Interviewer: The target is a bacterial thioredoxin domain-containing protein.

Target sequence: MAQSLSRRATLAGLGASLAAGPALARPPFQLRGEGQPLLSPPIISEDGSTGKLADFAGKVILLNIWATWCPPCREEMPALDRLHGRLAGADFMVLPLCIDDTGIQRGRRFFDEIGIRYLPLFWAESLRVQLAFAFIGLPTTLLVNRQSQEIGRLPGPYDWDSDEADQQILDSLA

Starting minibinder: SRVSGKKLAKLIFEQDLDRSLILALLRVFRQNGVISAAEAERGARMSDAAAAAYIRRVARENPDFFKGEIPVLRAGQ

Folding the sequences together gives this model.
């Protein structure tokens, strides 16, 4: 941020601004022009039912691949919960996809332990998720368009409380 | 990402192969030179039962492929 934008430092005299500070935070995704096809593993819901990614077609999906043994996955989960609480609806949801080899129960216990209020929980076998999505490490977050295609991918954690994340997600709904 | 060849072989021979898994396995075989792009496309056009049989035949014919870790790349890589 050039010094011409330091007006936010004098809060009473400059008024609040939604503009970013001296350096703009980067949005989570470098979006692709066209969606890339995704193969879906079987996705298990907490009620035990089996589905697939296409069952969520019509929504933009923030697909978060995580495991309970992954420290950065655990650290970002409260912010993903708040993001889901802010933005989820007919057009959007966060889809936390737990890949613990022991099944969904450890993810549920972790969600209960940290007081998750809004997020759903899903599970898939880790080998099938690796084959389908070819991620390198955890967490990995995909932005999936309404046609179940990948339009963005973010390896590693992110500050999902940021305005940049909210704005990029809202823009993808158009 | 990389997957264990031993676990992949176990999945191929011990689990039912649905359409999504069939397509993922054909991609992995193509990406690693086990089958050609044309063979992968032909396999993708087979019924689920025929494609599963084809994948299992390819696996039986290429046992060395499953020794060690197998690269898995995104579509289009």
């Amino acid at each position: 941020m050039a010094q011409s934008l330091s007006r936010r430092a004098t809060l009473a005299g400059l008024g609040a601004s939604l503009a970013a500070g001296p350096a703009l935070a980067r949005p989570p995704f470098q979006l692709r022009g066209e969606g890339q096809p995704l193969l879906s593993p079987p996705i298990i819901s907490e009620d035990g039912s089996t589905g697939k990614l296409a069952d969520f077609a019509g929504k933009v999906i923030l697909l978060n691949i995580w495991a309970t043994w992954c420290p950065p996955c655990r650290e970002e989960m409260p912010a993903l919960d708040r993001l889901h609480g802010r933005l989820a609806g007919a057009d959007f949801m966060v889809l936390p996809l737990c890949i613990d080899d022991t099944g969904i129960q450890r993810g549920r216990r972790f969600f209960d332990e940290i007081g998750i209020r809004y997020l759903p929980l899903f599970w898939a076998e880790s080998l099938r998720v690796q084959l389908a999505f070819a991620f390198i490490g955890l967490p990995t977050t995909l932005l999936v368009n309404r046609q179940s295609q990948e339009i963005g991918r973010l390896p590693g954690p992110y500050d999902w409380d940021s305005d940049e994340a909210d704005q990029q997600i809202l823009d993808s709904l158009a | 990402s990389r997957v264990s060849g031993k676990k992949l072989a176990k999945l191929i021979f011990e689990q039912d192969l649905d359409r999504s898994l069939i397509l993922a396995l054909l991609r992995v075989f193509r990406q690693n030179g086990v089958i050609s792009a044309a063979e992968a496309e032909r396999g993708a056009r087979m019924s689920d039962a025929a494609a599963a049989a084809y994948i299992r035949r390819v696996a039986r014919e290429n046992p060395d492929f499953f020794k060690g870790e197998i690269p898995v790349l995104r579509a289009g890589q």

Designer: All structures and outcomes here are computed predictions, and none is confirmed by experiment.

Interviewer: The first round is Q15R+A44R. What happens?

Designer: Binder Gln15 hydrogen-bonds to target Arg128, while Ala44, in the binder's third helix, has no stable contact. The pair scores above the start and becomes the incumbent. Arg15 forms a salt bridge with target Glu125, which may outweigh its closeness to the like-charged Arg128. Arg44 finds no steady partner, though neither replacement is tested alone.

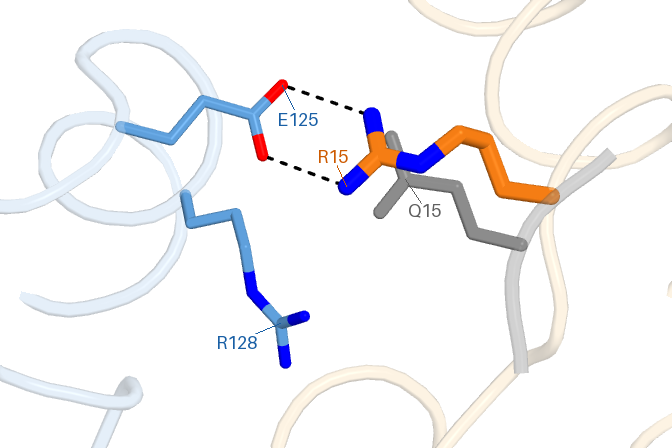
Q15R with target Glu125 and Arg128, showing the old side chain in gray, the new in orange and target residues in blue. In every panel, a dashed line is a polar contact in that particular model; the text goes by what most predictions agree on, which may be fewer bonds.

Interviewer: What about D18L+R27I?

Designer: Binder Asp18, in a loop, forms a salt bridge with target Arg128. Binder Arg27, in helix 2, rests against target Leu39 and hydrogen-bonds to the backbone of Leu131 and Ala132. Replacing both is expected to hurt badly. The pose changes, with Leu18 against target Arg153 and Ile27 disengaged, plausibly because hydrocarbon side chains cannot supply those polar bonds.

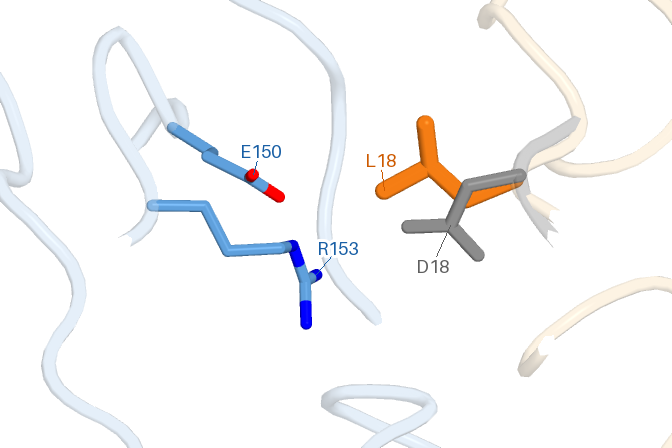
D18L with target Glu150 and Arg153, the old binder overlaid on the new pose.

Interviewer: And K7R+D18T?

Designer: Binder Lys7, in helix 1, grazes target Leu127, and binder Asp18 has its salt bridge. This scores far below the incumbent. Arg7 engages target Asp101, Ser126 and Leu127, but Thr18 only brushes Arg128. The new contacts apparently cannot offset the lost charge pair.

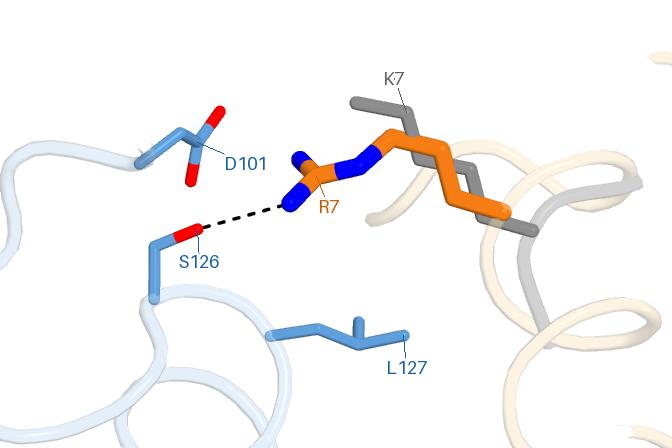
K7R with target Asp101, Ser126 and Leu127.

Interviewer: How does L8W+D18E fare?

Designer: Binder Leu8 lies against target Leu131, and binder Asp18 pairs with target Arg128. The round is predicted to impair binding severely, leaving no reliable pose. Glutamate keeps the charge, so its extra length or tryptophan's bulk may be responsible.

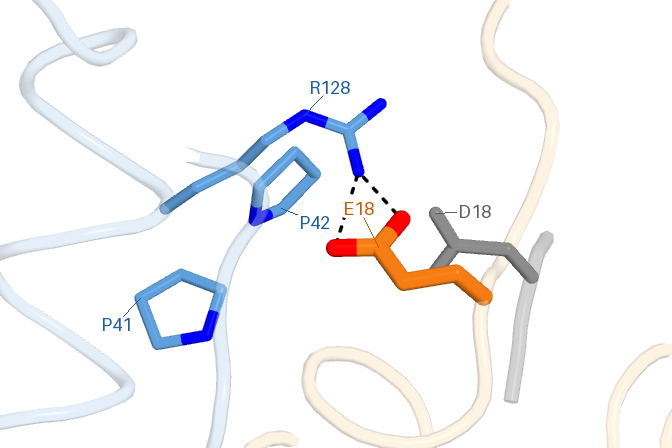
D18E with target Pro41, Pro42 and Arg128.

Interviewer: What of D18E+A24W?

Designer: Alongside the same aspartate, this replaces Ala24 in helix 2, which touches target Leu131. It also scores far below the incumbent, and the binder's placement is uncertain. Crowding by tryptophan is possible, but I cannot separate it from the glutamate's effect.

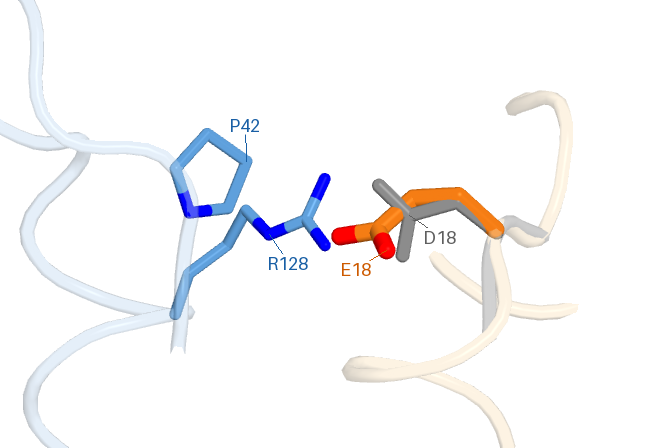
D18E with target Pro42 and Arg128, the variant overlaid on the earlier pose.

Interviewer: And K7L+D18Q?

Designer: The old residues skim target Leu127 and pair with Arg128, respectively. The change is expected to hurt greatly, and no dependable pose emerges. Glutamine lacks the negative charge. These repeated losses suggest binder Asp18 matters, although it never changes alone.

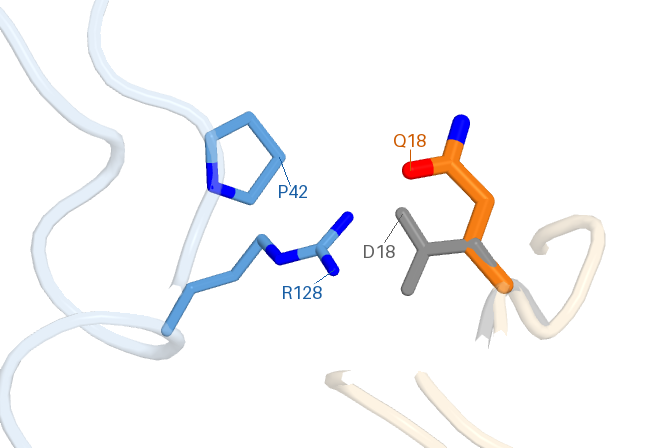
D18Q with target Pro42 and Arg128, the variant overlaid on the earlier pose.

Interviewer: What does S20G+A75G do?

Designer: Binder Ser20, in helix 2, hydrogen-bonds to target Arg128 and the Ser40 backbone. Ala75, in the binder's tail, lightly touches target Gln36 and Pro37. The variant scores about level, so the incumbent stays. Gly20 only grazes Arg128 and Gly75 has no lasting contact, suggesting the serine's hydrogen bonds contribute little.

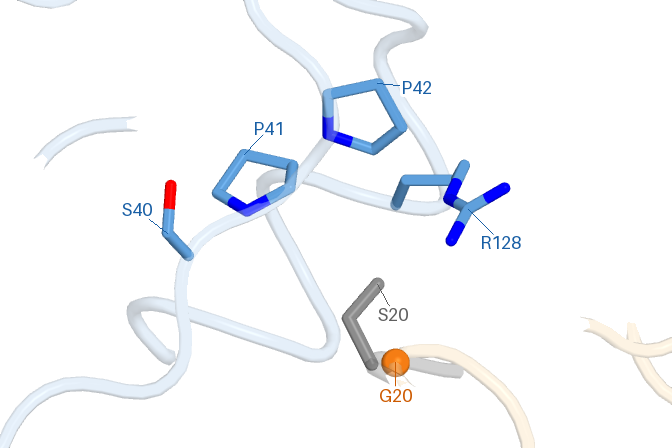
S20G with target Ser40, Pro41, Pro42 and Arg128.

Interviewer: How about L8K+R74M?

Designer: Binder Leu8 meets target Leu131. Binder Arg74 pairs with target Glu150 but lies against Arg153 and near Arg32, both positive. This is predicted to impair binding sharply. There is no trustworthy pose to inspect, but placing a charged lysine against leucine could be costly.

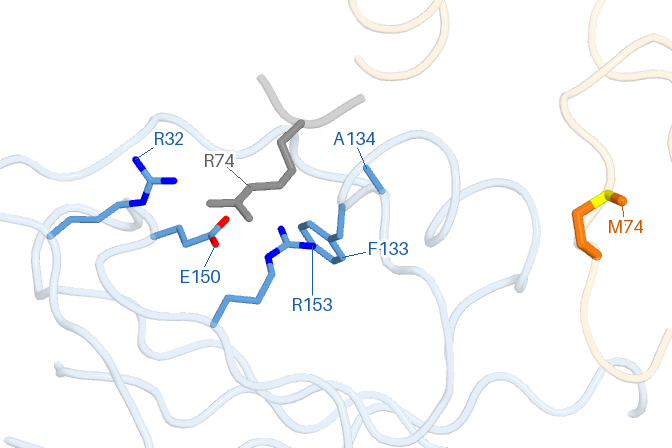
R74M with target Arg32, Phe133, Ala134, Glu150 and Arg153, the variant overlaid on the earlier pose.

Interviewer: And L8V+L21D?

Designer: Binder Leu8 touches target Leu131, and binder Leu21, in helix 2, leans on target Arg128. The pair is expected to help and becomes the incumbent. Asp21 keeps the Arg128 contact and adds a salt bridge, while binder Asp18 loses its own. Val8 skims target Leu127 and Leu131, and binder Lys7 settles against Leu127. An acid plausibly suits the arginine better than leucine does.

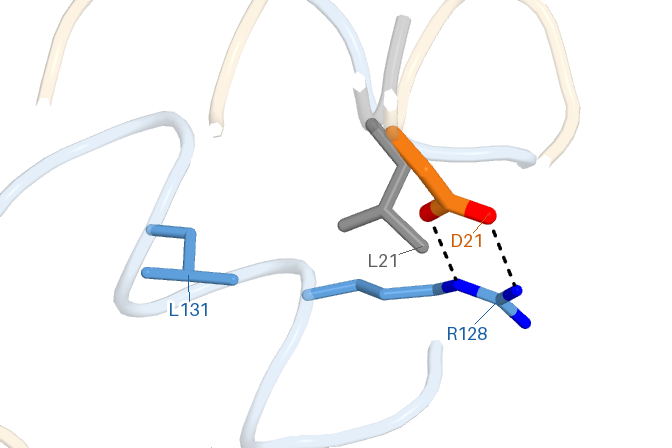
L21D with target Arg128 and Leu131.

Interviewer: What comes of R2S+V72I?

Designer: Binder Arg2 makes a backbone hydrogen bond with target Gln130, and binder Val72 sits against target Leu131 and Ala134. Predicted binding is essentially unchanged, and the incumbent stays. Ser2 brushes Gln130, Ile72 keeps only Ala134, and binder Ser1 loses its Ala134 contact. These small shifts seem tolerable.

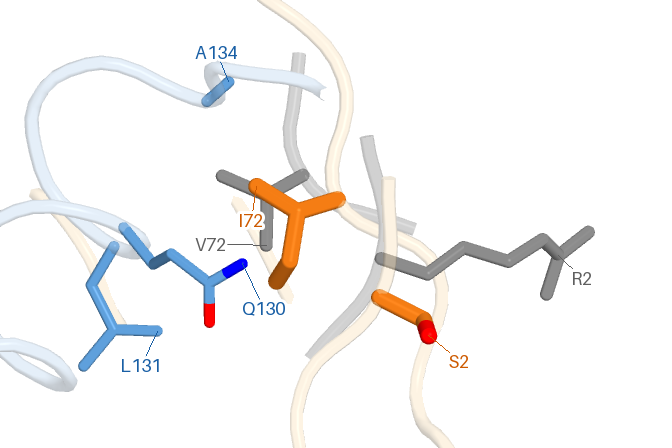
R2S+V72I with target Gln130, Leu131 and Ala134.

Interviewer: And R15Y+V72K?

Designer: Binder Arg15 pairs with target Glu125, and binder Val72 covers target Leu131 and Ala134. The result scores far below the incumbent. Tyr15 offers Glu125 only a hydrogen bond, and Lys72 disengages as binder Leu73 takes its place. Binder Ser1 loses target Ala134 and its bond to Phe135, and binder Val3 loses target Leu127. The lost salt bridge and loosened N-terminus may both matter.

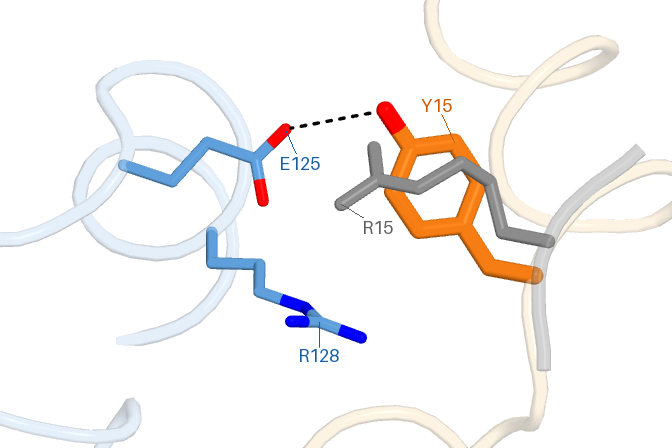
R15Y with target Glu125 and Arg128.

Interviewer: What about R15E+R74P?

Designer: Binder Arg15 has its bridge to target Glu125, near Arg128, while binder Arg74 sits by target Arg32 and Arg153. This is expected neither to help nor hurt, and is not kept. Glu15 pairs with Arg128 instead, and Pro74 touches target Ala134. Position 15 apparently accepts either charge because both partners are within reach.

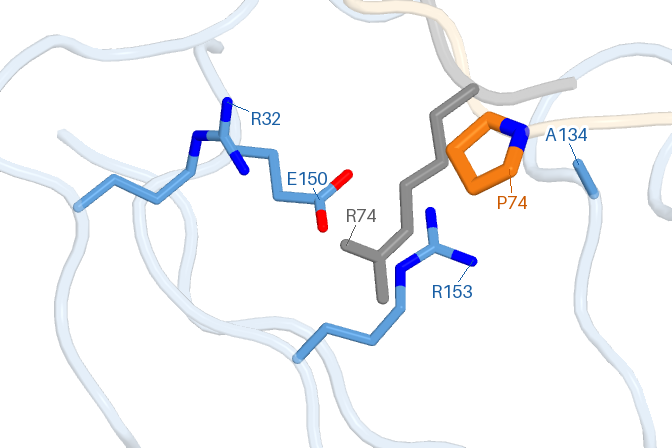
R74P with target Arg32, Ala134, Glu150 and Arg153.

Interviewer: How does V3N+R74D do?

Designer: Binder Val3 contacts target Leu127 and Gln130, and binder Arg74 contacts target Arg153. The round is expected to hurt heavily, with no convincing pose. Losing the nonpolar valine is one possible cause, and bringing an acid near target Glu150 is another.

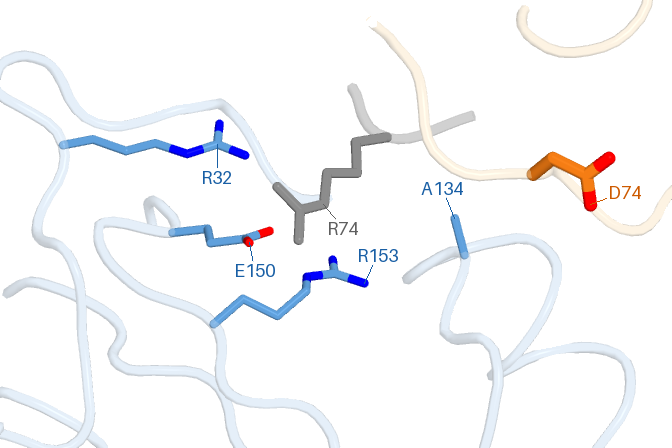
R74D with target Arg32, Ala134, Glu150 and Arg153, the variant overlaid on the earlier pose.

Interviewer: And D21P+R27N?

Designer: Binder Asp21 pairs with target Arg128, while binder Arg27 reaches target Leu39 and the backbone of Leu131 and Ala132. This is predicted to impair binding greatly, and the pose is unresolved. Proline may distort helix 2, and asparagine may be too short to reach that backbone.

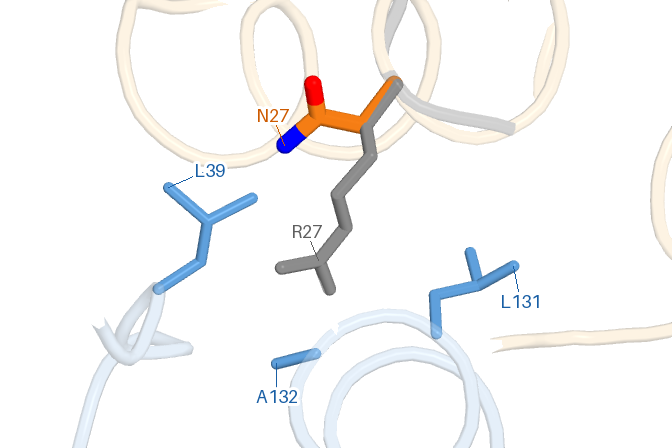
R27N with target Leu39, Leu131 and Ala132, the variant overlaid on the earlier pose.

Interviewer: What happens with S1E+D21L?

Designer: Binder Ser1 touches target Ala134, Phe135 and Ile136, hydrogen-bonding to the Phe135 backbone, and binder Asp21 has its salt bridge. The variant scores below the incumbent. Both new residues keep the packing but lose the polar bonds. Binder Asp18 and Ser20 reconnect with target Arg128, apparently without compensating, while binder Lys7 and Arg27 lose packing.

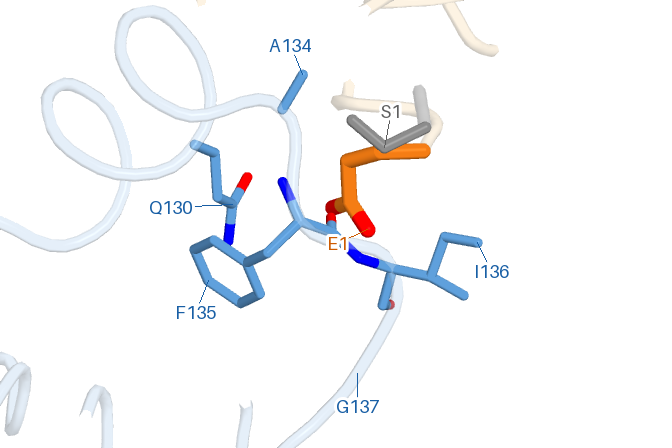
S1E with target Gln130, Ala134, Phe135, Ile136 and Gly137.

Interviewer: And S20F+V72N?

Designer: Binder Ser20 now only skims target Ser40, Pro41 and Pro42, while binder Val72 meets target Leu131 and Ala134. This is predicted to improve binding and becomes the incumbent. Phe20 nestles among target Leu39, Ser40, Pro41, Pro42, Arg128 and Ala132. Asn72 disengages, and binder Ala75 gains target Phe133. The ring probably fills space that serine leaves empty, though its effect is not isolated.

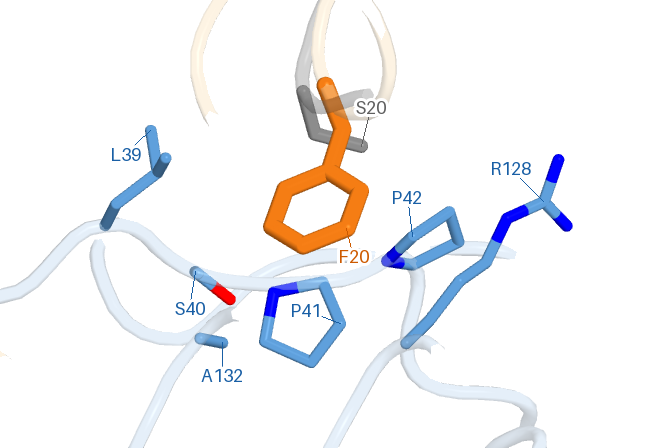
S20F with target Leu39, Ser40, Pro41, Pro42, Arg128 and Ala132.

Interviewer: What does A24W+R74M give?

Designer: Binder Ala24 grazes target Leu39 and Leu131, and binder Arg74 grazes target Ala134. It scores far below the incumbent. Trp24 contacts Leu131 and bonds to its backbone, while Met74 meets target Gln36, Phe133 and Ala134. However, binder Leu11 loses target Leu127, and binder Arg27 loses Leu39. Tryptophan may displace its neighbors, but the contacts do not clearly explain so large a drop.

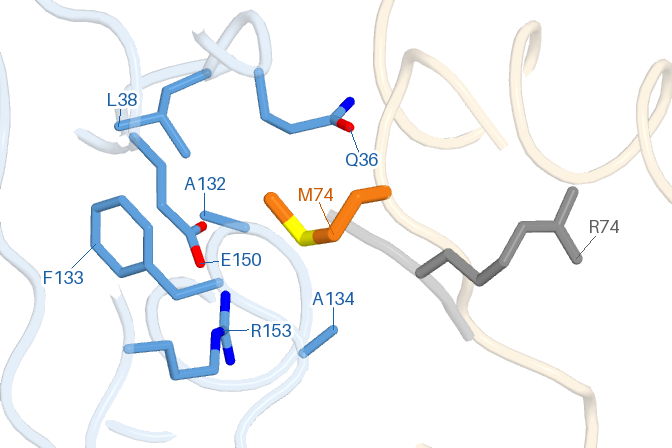
R74M with target Gln36, Leu38, Ala132, Phe133, Ala134, Glu150 and Arg153.

Interviewer: And S1Y+V3S?

Designer: Binder Ser1 holds target Ala134 and the Phe135 backbone, and binder Val3 rests on target Gln130. The pair is expected to hurt greatly. Neither new residue keeps a stable contact, suggesting the N-terminus provides an anchor that added contacts from binder Leu73 and Arg74 cannot replace.

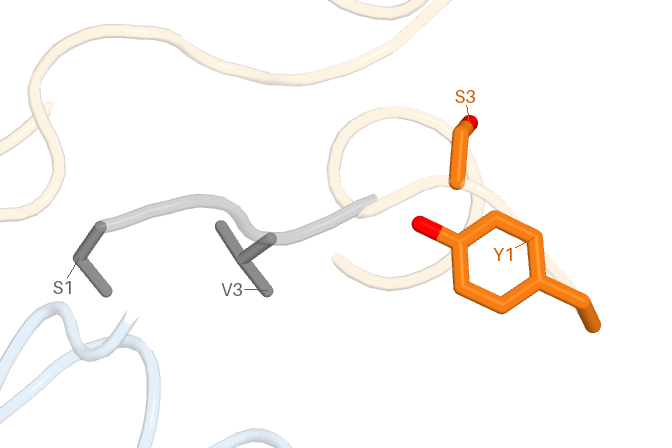
S1Y+V3S, the old binder overlaid on the new pose, with no target residue close enough to draw.

Interviewer: Which design is best overall?

Designer: The one carrying L8V+Q15R+S20F+L21D+A44R+V72N. It scores far above the start, with a confidently predicted interface.

Final sequence: SRVSGKKVAKLIFERDLDRFDILALLRVFRQNGVISAAEAERGRRMSDAAAAAYIRRVARENPDFFKGEIPNLRAGQ

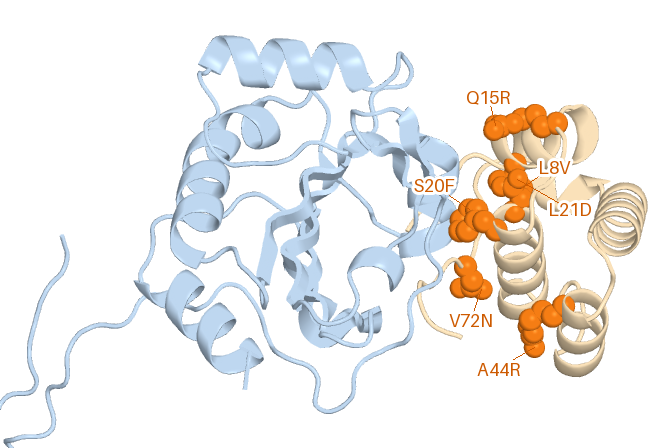
The final complex, with the target pale blue, the binder pale orange and side chains that differ from the start as orange spheres.

Interviewer: What does this target want from a binder?

Designer: The predictions favor short acids at binder positions 18 and 21 around target Arg128, an aromatic ring at 20 against target Leu39 through Pro42, and arginine at 27 reaching the backbone of target Leu131 and Ala132. Position 15 appears to suit either charge. They also favor keeping binder Ser1 and Val3 against target Phe135 and Gln130, respectively. Nonpolar contacts complete the interface: binder Lys7 and Leu11 on target Leu127, binder Leu23 on target Leu39, and binder Leu73 on target Leu131 and Ala134.

They disfavor tryptophan at 8 or 24, lysine at 8, proline at 21, and giving up binder Asp18 or Arg27. Because replacements always come in pairs, each of these preferences remains an inference.